The target is a helix-turn-helix transcriptional regulator from an unclassified Paenibacillus.

Target sequence: MTNQLTTREQYIQENTNAWSKRGAAFKERRTRMGLSRSRVAESIGTSESTLRRFELGYPVTRSELVARAYEIYLELWLQVVKDIELERGRFLIDQDADEAGKVTVTMREYKKVAEFDTGDAELNGKLAVAFCEGNGGGYGYAI

The binder is an antibody Fv, starting from these heavy and light variable domains: VH: QVQLVQSGAEVKKPGASVKVSCETSGYTFTNYYISWVRQAPGHGLEWMGWINPNSGNTNYAQKLQGRVTMTTDTSTSTAYMELRSLRSDDTAVYYCARMYWFAGLMDYWGQGTLVTVSS VL: DIQMTQSPSSVSASVGDRVTITCRASQGVHDFLAWFQHKPGKAPKLLIYAATLLLSGVPSRFSGSGSGTDFTLTISSLQPEDFATYYCQQSRRGTFTFGQGTRLEIK

A model of the two together, with the target as the first chain:
Amino acid sequence: MTNQLTTREQYIQENTNAWSKRGAAFKERRTRMGLSRSRVAESIGTSESTLRRFELGYPVTRSELVARAYEIYLELWLQVVKDIELERGRFLIDQDADEAGKVTVTMREYKKVAEFDTGDAELNGKLAVAFCEGNGGGYGYAI
Amino acid sequence: QVQLVQSGAEVKKPGASVKVSCETSGYTFTNYYISWVRQAPGHGLEWMGWINPNSGNTNYAQKLQGRVTMTTDTSTSTAYMELRSLRSDDTAVYYCARMYWFAGLMDYWGQGTLVTVSS
Amino acid sequence: DIQMTQSPSSVSASVGDRVTITCRASQGVHDFLAWFQHKPGKAPKLLIYAATLLLSGVPSRFSGSGSGTDFTLTISSLQPEDFATYYCQQSRRGTFTFGQGTRLEIK
Repeated sequence: MTNQLTTREQYIQENTNAWSKRGAAFKERRTRMGLSRSRVAESIGTSESTLRRFELGYPVTRSELVARAYEIYLELWLQVVKDIELERGRFLIDQDADEAGKVTVTMREYKKVAEFDTGDAELNGKLAVAFCEGNGGGYGYAI
Repeated sequence: QVQLVQSGAEVKKPGASVKVSCETSGYTFTNYYISWVRQAPGHGLEWMGWINPNSGNTNYAQKLQGRVTMTTDTSTSTAYMELRSLRSDDTAVYYCARMYWFAGLMDYWGQGTLVTVSS
Repeated sequence: DIQMTQSPSSVSASVGDRVTITCRASQGVHDFLAWFQHKPGKAPKLLIYAATLLLSGVPSRFSGSGSGTDFTLTISSLQPEDFATYYCQQSRRGTFTFGQGTRLEIK
């Protein structure tokens, strides 16, 4: 091995690969959730630069504590998002094209709470959105 | 359905106190903080403070420290905001809002309570 | 205290216009930034939290961007119901500060 690494260089390379796989997974989850690195870093009691190094797979002090705090934070944030969706996204707008564009609004527990059948599918959709917004709820469309 | 219903409008003289109530329903009262926000005529929104209904812990805006007291009654799921030593510039619409402590979100708001301070 | 300064103070615009409102923090607030819509006689309405996350049920024409000290709310195609006053609000470290507001008016 004419260009062989020193034992120290080989150790660093091997650990960097293992660390970067874990760090990249956390970074992917964080970015998918729309959270900044600086928010997470401050919230778990570390610096943004430390968290950046952790995400890239560089050595960090107490990396297992950082990993555990990161995991807990993301799980708690996911719970906030789920609570929001449960309370604000409780309505489903279901447009049935076979019924001349009739639009129904149901609660996510499959309870019909309104129905709009004006003969104009676009108007029906606008009325359904207005109903959801007027009753303090968010909405999604049934697929 | 989450709902926050506030007490009615009040007219006060300078030096008096006012206590606004905020009755909540549709969620577990002790799981969320209550934040108070006011808006004086011709002005923007001003955060006044928050209270944790579970512990009674509060955090008040520095400008109002010493004049404001926030309390809750868990048996009626009601929050209260008392502002003392009223001045004419305390004339405002006062809002309560439910707050996710972890995320700092004020997602549901009361209808507002007009407090008029005039001599 | 972290002060929040909005710009402009008011915007006159027509239906269909793209509107951009900015908010600047006196200190870094990471992404601890929310946007509210406020219409006369109504309670404020949360639109965006964590600087960029759209609250469920808010129309997708609203978007937020920025981090640290500089933030932007954009309405991509203005609708008649969007004429209101808009506020940014920081929430770093458990204290809250609103911007002074931006009034969006019909042209």

Antibody residues carry the prefix H: or L: and are numbered sequentially along each chain, while target residues have no prefix. The site centres on a hydrophobic helical face formed by Leu76, Trp77, Val80 and Ile84, which meets CDR-H3 and the region around CDR-L2. A polar patch of Ser36, Ser38, Arg39 and Glu42 faces CDR-L1 and CDR-L3, and Glu85, Glu87 and Arg88 form a charged edge. All structures and effects described here are predictions from models, untested by experiment.

Problem: Trial 1 applies H:L105I + L:L55F to the starting design. What comes of exchanging these leucines for other hydrophobic residues?

Solution: The pair is predicted to strengthen binding and becomes the running best. H:Ile105 only grazes Val80 and Ile84, as leucine does, and L:Phe55 keeps the CDR-L2 contact with Ile84 and Arg88. Nearby, L:Ser56 now rests against Arg88. The ring may cover this surface better, but either substitution could be responsible.

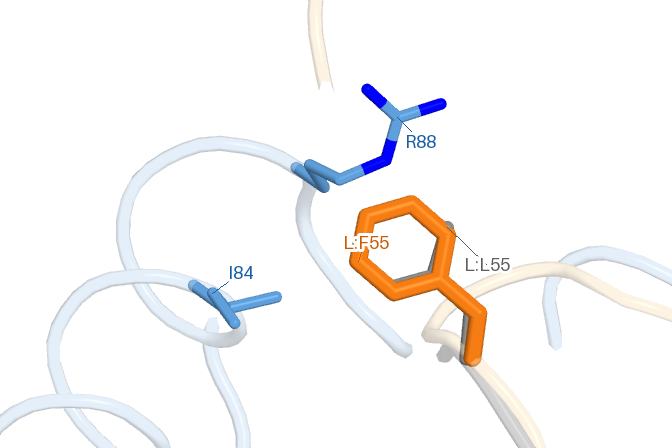
L:L55F is shown beside Ile84 and Arg88, with the old side chain gray, the new one orange and target residues blue. In every panel, a dashed line is a polar contact in that particular model; only those that persist from model to model count as bonds in the text.

Problem: How does trial 2, H:Y32F + H:F102L + H:A103P + H:D107V, compare?

Solution: It is predicted to be neutral and is not kept. In CDR-H3, H:Leu102 still lies against Tyr73, Leu76 and Trp77, and H:Pro103 against Trp77. H:Val107 removes a negative charge near Glu87 and meets Arg88, while H:Phe32 loses a faint contact with Glu87. Preserving the central hydrophobic contacts may explain the even result.

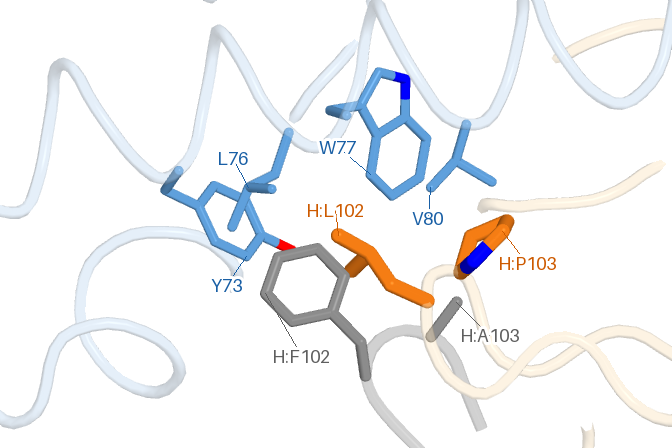
H:F102L + H:A103P are shown with Tyr73, Leu76, Trp77 and Val80.

Problem: Trial 3 makes two aromatic positions polar with H:F102N + L:Y49K. What follows?

Solution: Binding is predicted to weaken greatly, and the running best stands. The rings of H:Phe102 and the framework residue L:Tyr49 both lie against Trp77, and without them the antibody cannot be placed reliably. Burying an amide and a charge on this face is probably costly.

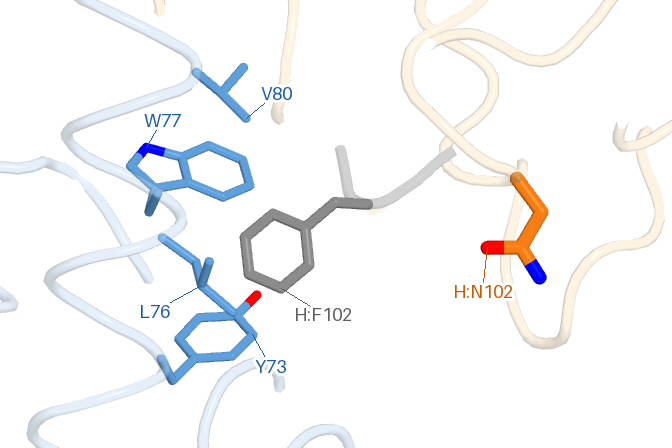
H:F102N is overlaid on the earlier pose beside Tyr73, Leu76, Trp77 and Val80.

Problem: What does H:F102S do on its own in trial 4?

Solution: It is predicted to be highly deleterious and is dropped. Phenylalanine covers Tyr73, Leu76 and Trp77, whereas the serine variant has no dependable binding geometry. This single substitution shows that the position matters, probably because a small polar side chain leaves the hydrophobic patch uncovered.

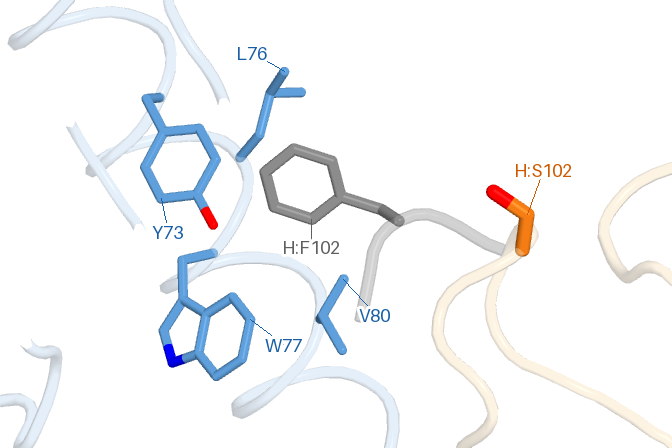
H:F102S is overlaid on the earlier pose beside Tyr73, Leu76, Trp77 and Val80.

Problem: Trial 5 shrinks one tyrosine and enlarges another, H:Y100S + L:Y49W. How does the design fare?

Solution: The combination is predicted to be severely damaging and is set aside. In the running best, H:Tyr100 lies along Val80, Asp83 and Ile84, and L:Tyr49 touches Trp77. The variant's placement is uncertain. Lost packing at the first position, crowding at the second, or both could be the cause.

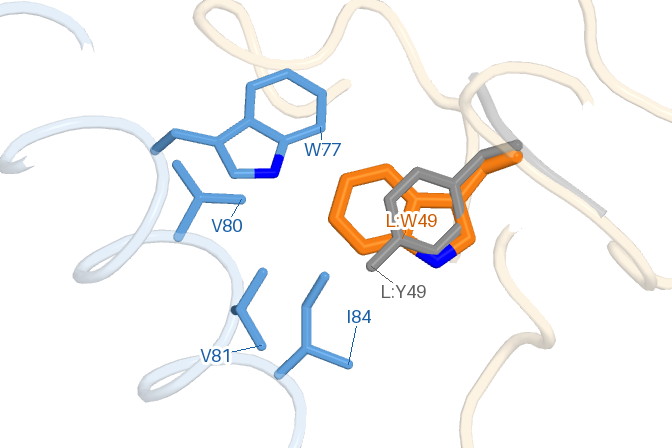
L:Y49W is overlaid on the earlier pose near Trp77, Val80, Val81 and Ile84.

Problem: What happens in trial 6, with L:D31M + L:L53I + L:S56I + L:R92I?

Solution: Predicted binding falls sharply, so none is retained. L:Asp31 ordinarily hydrogen-bonds to Ser36 and forms a salt bridge with Arg39, while L:Arg92 pairs with Glu42. L:Leu53 skims Met33, Gly34 and Trp77, and L:Ser56 touches Arg88. No reliable complex emerges for the variant. Hydrophobic side chains cannot replace salt bridges, which suggests a cause without isolating it.

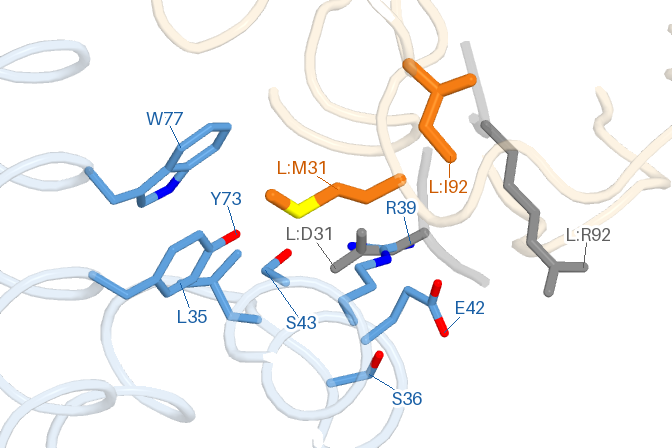
L:D31M + L:R92I are shown with target residues including Ser36, Arg39 and Glu42.

Problem: Trial 7 introduces two acids, H:Y108D + L:R92E. Do they suit the site?

Solution: They are predicted to weaken binding greatly and are discarded. Beforehand, H:Tyr108 leans on Arg88 and L:Arg92 bridges to Glu42; afterwards, the arrangement is too uncertain to assign contacts. Reversing the charge opposite Glu42 plausibly creates repulsion, though losing the tyrosine ring may also count.

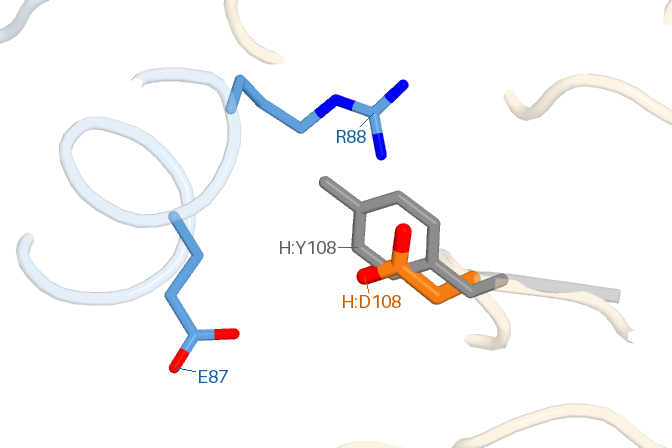
H:Y108D is shown with Glu87 and Arg88.

Problem: What is the effect of H:R98Y + L:D31L + L:T52L + L:F55L in trial 8?

Solution: The set is predicted to be strongly deleterious, leaving the running best unchanged. It removes the charges that link H:Arg98 to Glu87 and L:Asp31 to Arg39, enlarges L:Thr52 beside Gly34, and takes away the ring on Ile84 and Arg88. The variant finds no convincing fit. Lost charge pairing is a likely contributor, but the four effects cannot be separated.

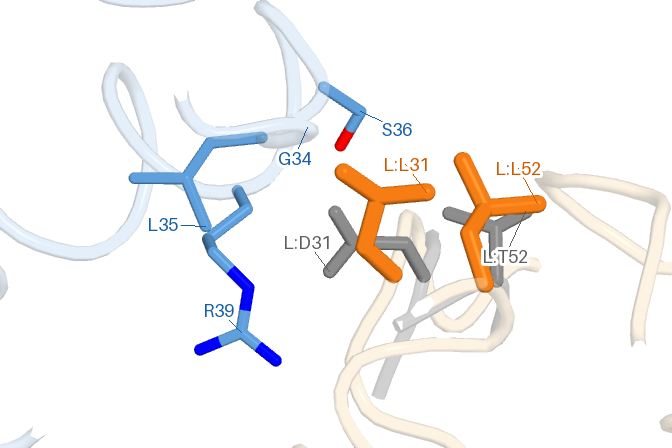
L:D31L + L:T52L are overlaid on the earlier pose near Gly34, Leu35, Ser36 and Arg39.

Problem: Trial 9 places an acid in CDR-H3 through H:G104E. What does it do?

Solution: It is predicted to be advantageous and joins the running best. Glycine has no lasting target contact here, but glutamate forms a salt bridge with Arg39, already a partner of L:Asp31. The bridge from L:Arg93 to Glu42 disappears, so the new pairing appears to outweigh that loss.

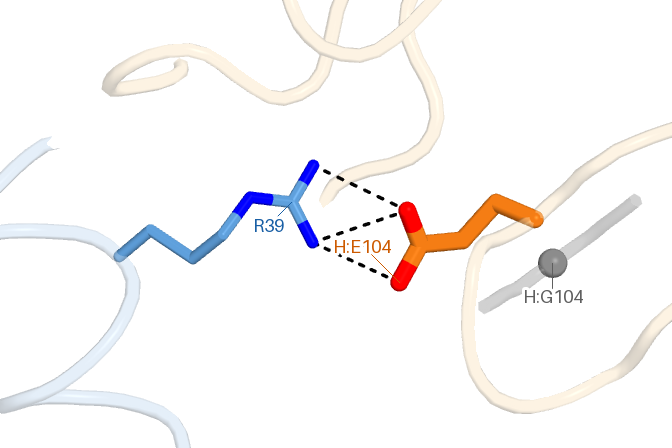
H:G104E is shown with Arg39.

Problem: Trial 10 restores three starting residues and adds a proline, H:E104G + H:I105L + H:D107P + L:F55L. What results?

Solution: A large loss of binding is predicted, and the variant is rejected. The bridge from H:Glu104 to Arg39 vanishes, while both leucines keep roughly the contacts of the residues they replace. H:Pro107 removes the like charge near Glu87 but makes no stable contact. Undoing earlier gains probably hurts, and proline may also constrain the loop.

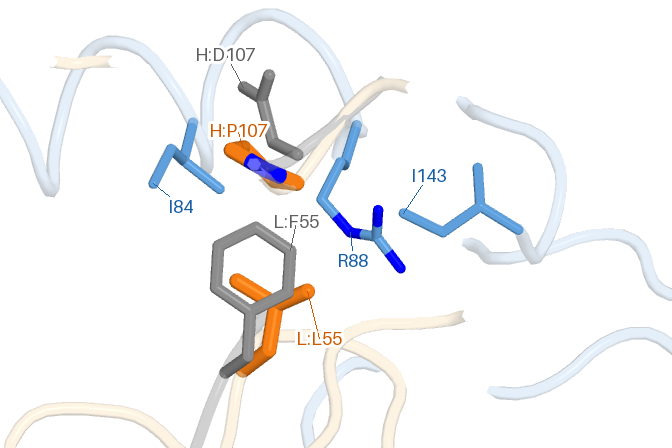
L:F55L + H:D107P are shown near Ile84, Arg88 and Ile143, with the old binder overlaid on the new pose.

Problem: Does L:V29I, in CDR-L1, make a difference in trial 11?

Solution: It is predicted to be neutral, and valine stays. Neither side chain consistently touches the target, so the extra carbon presumably has little bearing on the interface.

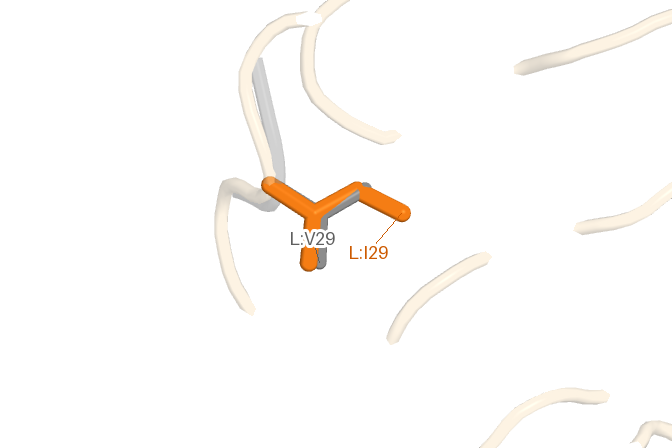
L:V29I is shown with the old binder overlaid on the new pose and no target residue close enough to draw.

Problem: Trial 12 tries a larger aromatic ring, H:F102W. How does it compare with phenylalanine?

Solution: It is predicted to be very damaging and is not adopted. Tryptophan hydrogen-bonds to the Leu76 backbone and reaches Gln79, but leaves Tyr73, and the antibody shifts. Despite new hydrogen bonds to Asp83, H:Tyr100 loses Ile84, L:Ala50 loses Trp77 and L:Phe55 loses Arg88. The larger ring seems to fit only at the expense of packing elsewhere.

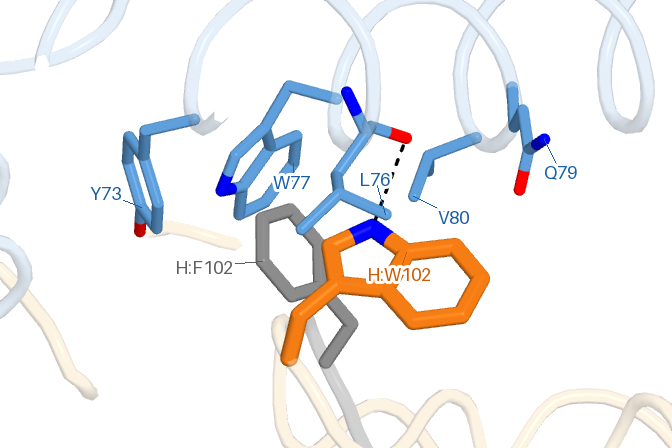
H:F102W is shown with Tyr73, Leu76, Trp77, Gln79 and Val80.

Problem: What comes of H:Y32N + H:W101R + H:F102V + H:M106F in trial 13?

Solution: The combination is predicted to be beneficial, and all four substitutions carry forward. H:Val102 retains Leu76, Trp77 and Val80 while giving up Tyr73, and H:Ile105 settles more closely on Ile84. H:Asn32 loses the tyrosine's slight touch on Glu87, and heavy-chain positions 101 and 106 lack persistent target contacts before and after. The contacts alone do not clearly explain the gain.

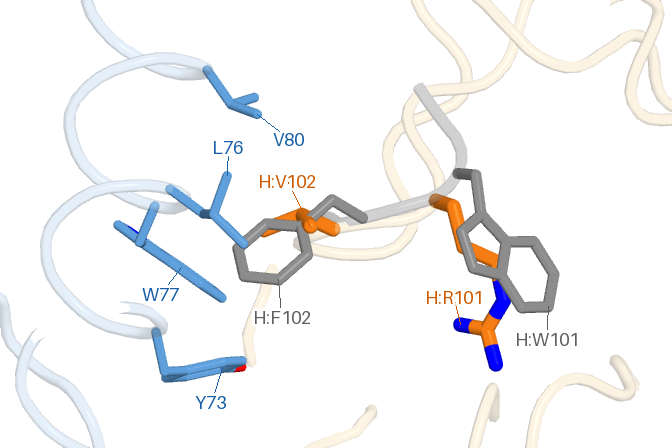
H:F102V + H:W101R are shown with Tyr73, Leu76, Trp77 and Val80.

Problem: Trial 14 reverses just one of those substitutions with H:V102F. What changes?

Solution: Predicted binding is about the same, so valine remains. Phenylalanine regains Tyr73 and loses Val80, keeping Leu76 and Trp77. Either residue appears adequate, which suggests that the preceding gain comes from somewhere among the other three substitutions.

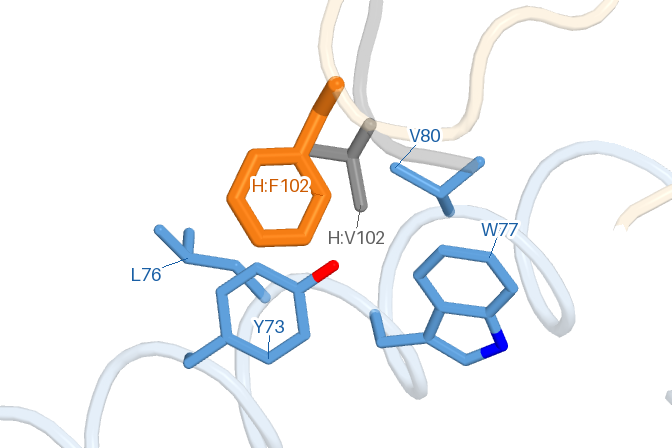
H:V102F is shown with Tyr73, Leu76, Trp77 and Val80.

Problem: Trial 15 removes a positive charge from CDR-L3 with L:R93Q. Does it matter?

Solution: It is predicted to be tolerated without benefit and is not kept. L:Arg93 only brushes Glu42 in the running best, and glutamine does likewise. The salt bridge comes from neighbouring L:Arg92, which may make this charge dispensable.

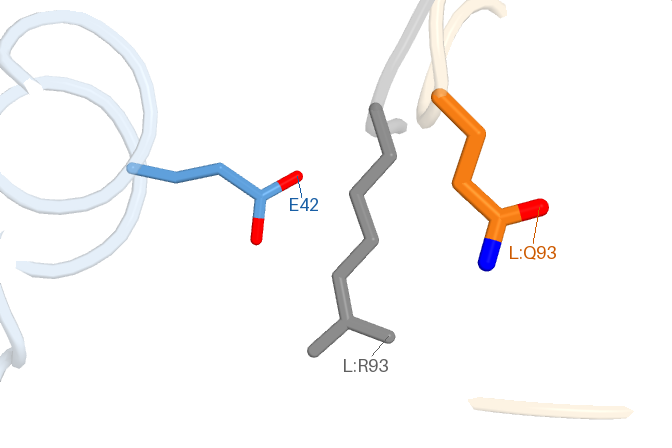
L:R93Q is shown with Glu42.

Problem: How does the design respond to H:G26F + H:A103G in trial 16?

Solution: The pair is predicted to weaken binding greatly and is dropped. H:Gly103 loses alanine's contact with Trp77, and H:Phe26 loses glycine's marginal contact with Glu87. Interactions with Asp83 appear elsewhere, but others with Ile84, Glu85 and Glu87 go. Since proline at position 103 keeps the Trp77 contact in a tolerated combination, glycine may be too small or flexible, although the added ring could share the blame.

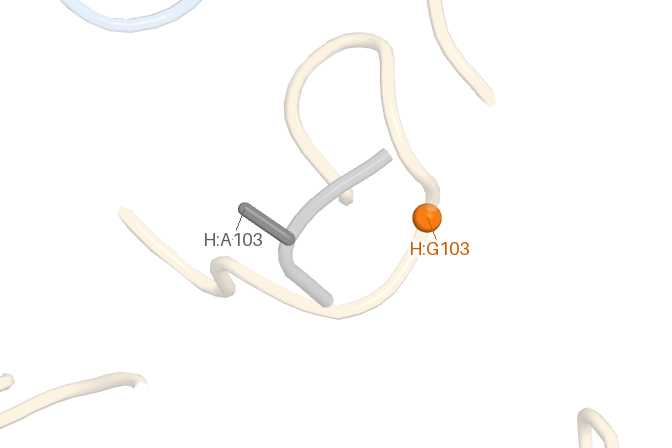
H:A103G is shown with the old binder overlaid on the new pose and no target residue close enough to draw.

Problem: What does H:G26K + L:S56Y bring in trial 17?

Solution: It is predicted to be neutral, and the running best holds. H:Lys26 gives up the faint contact with Glu87. L:Tyr56 trades serine's hydrogen bond to Glu85 for packing against Glu85, Arg88, Gly89 and Arg108. These effects may offset one another, so a broader contact need not be a better one.

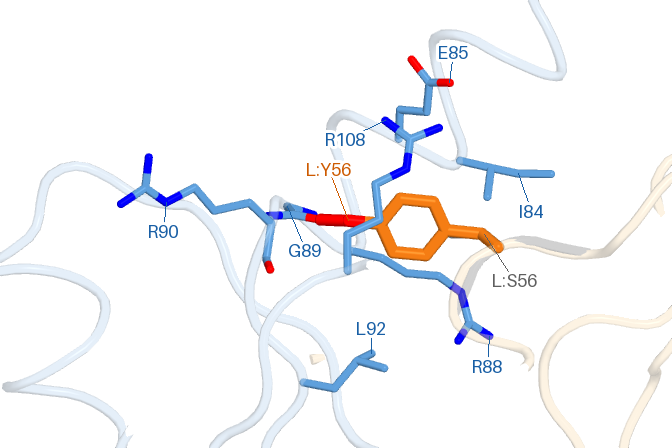
L:S56Y is shown near target residues including Glu85, Arg88, Gly89 and Arg108, with the old binder overlaid on the new pose.

The overall best is the design from trial 13, which is predicted to bind far better than the start. It carries H:Y32N + H:W101R + H:F102V + H:G104E + H:L105I + H:M106F + L:L55F.

Final sequence: VH: QVQLVQSGAEVKKPGASVKVSCETSGYTFTNNYISWVRQAPGHGLEWMGWINPNSGNTNYAQKLQGRVTMTTDTSTSTAYMELRSLRSDDTAVYYCARMYRVAEIFDYWGQGTLVTVSS VL: DIQMTQSPSSVSASVGDRVTITCRASQGVHDFLAWFQHKPGKAPKLLIYAATLLFSGVPSRFSGSGSGTDFTLTISSLQPEDFATYYCQQSRRGTFTFGQGTRLEIK

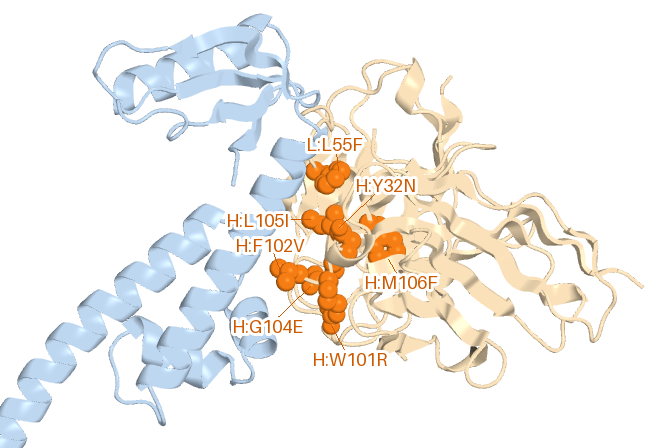
The whole final complex is shown with the target pale blue, the binder pale orange and side chains that differ from the start as orange spheres.

For this target, the predictions favor a closely fitted hydrophobic centre flanked by complementary charges. Heavy-chain position 102 is best served by valine or phenylalanine against Leu76 and Trp77, with leucine tolerated in combination. H:Ala103, L:Tyr49 and L:Ala50 also cover Trp77, while H:Tyr100, H:Ile105 and L:Phe55 bring aromatic or aliphatic surface to Ile84.

Around that centre, the favored design offers Arg39 two acids, H:Glu104 and L:Asp31. It pairs L:Arg92 with Glu42 and H:Arg98 with Glu87, while L:His30 hydrogen-bonds to Ser38 and Glu42. Among these, only H:Glu104 has its benefit isolated by a single substitution.

The predictions argue most directly against a small polar residue or a bulky tryptophan at heavy-chain position 102. They also disfavor combinations that strip packing from the helical face, replace the charges of L:Asp31, L:Arg92 or H:Arg98 with uncharged hydrophobic side chains, or place an acid opposite Glu42.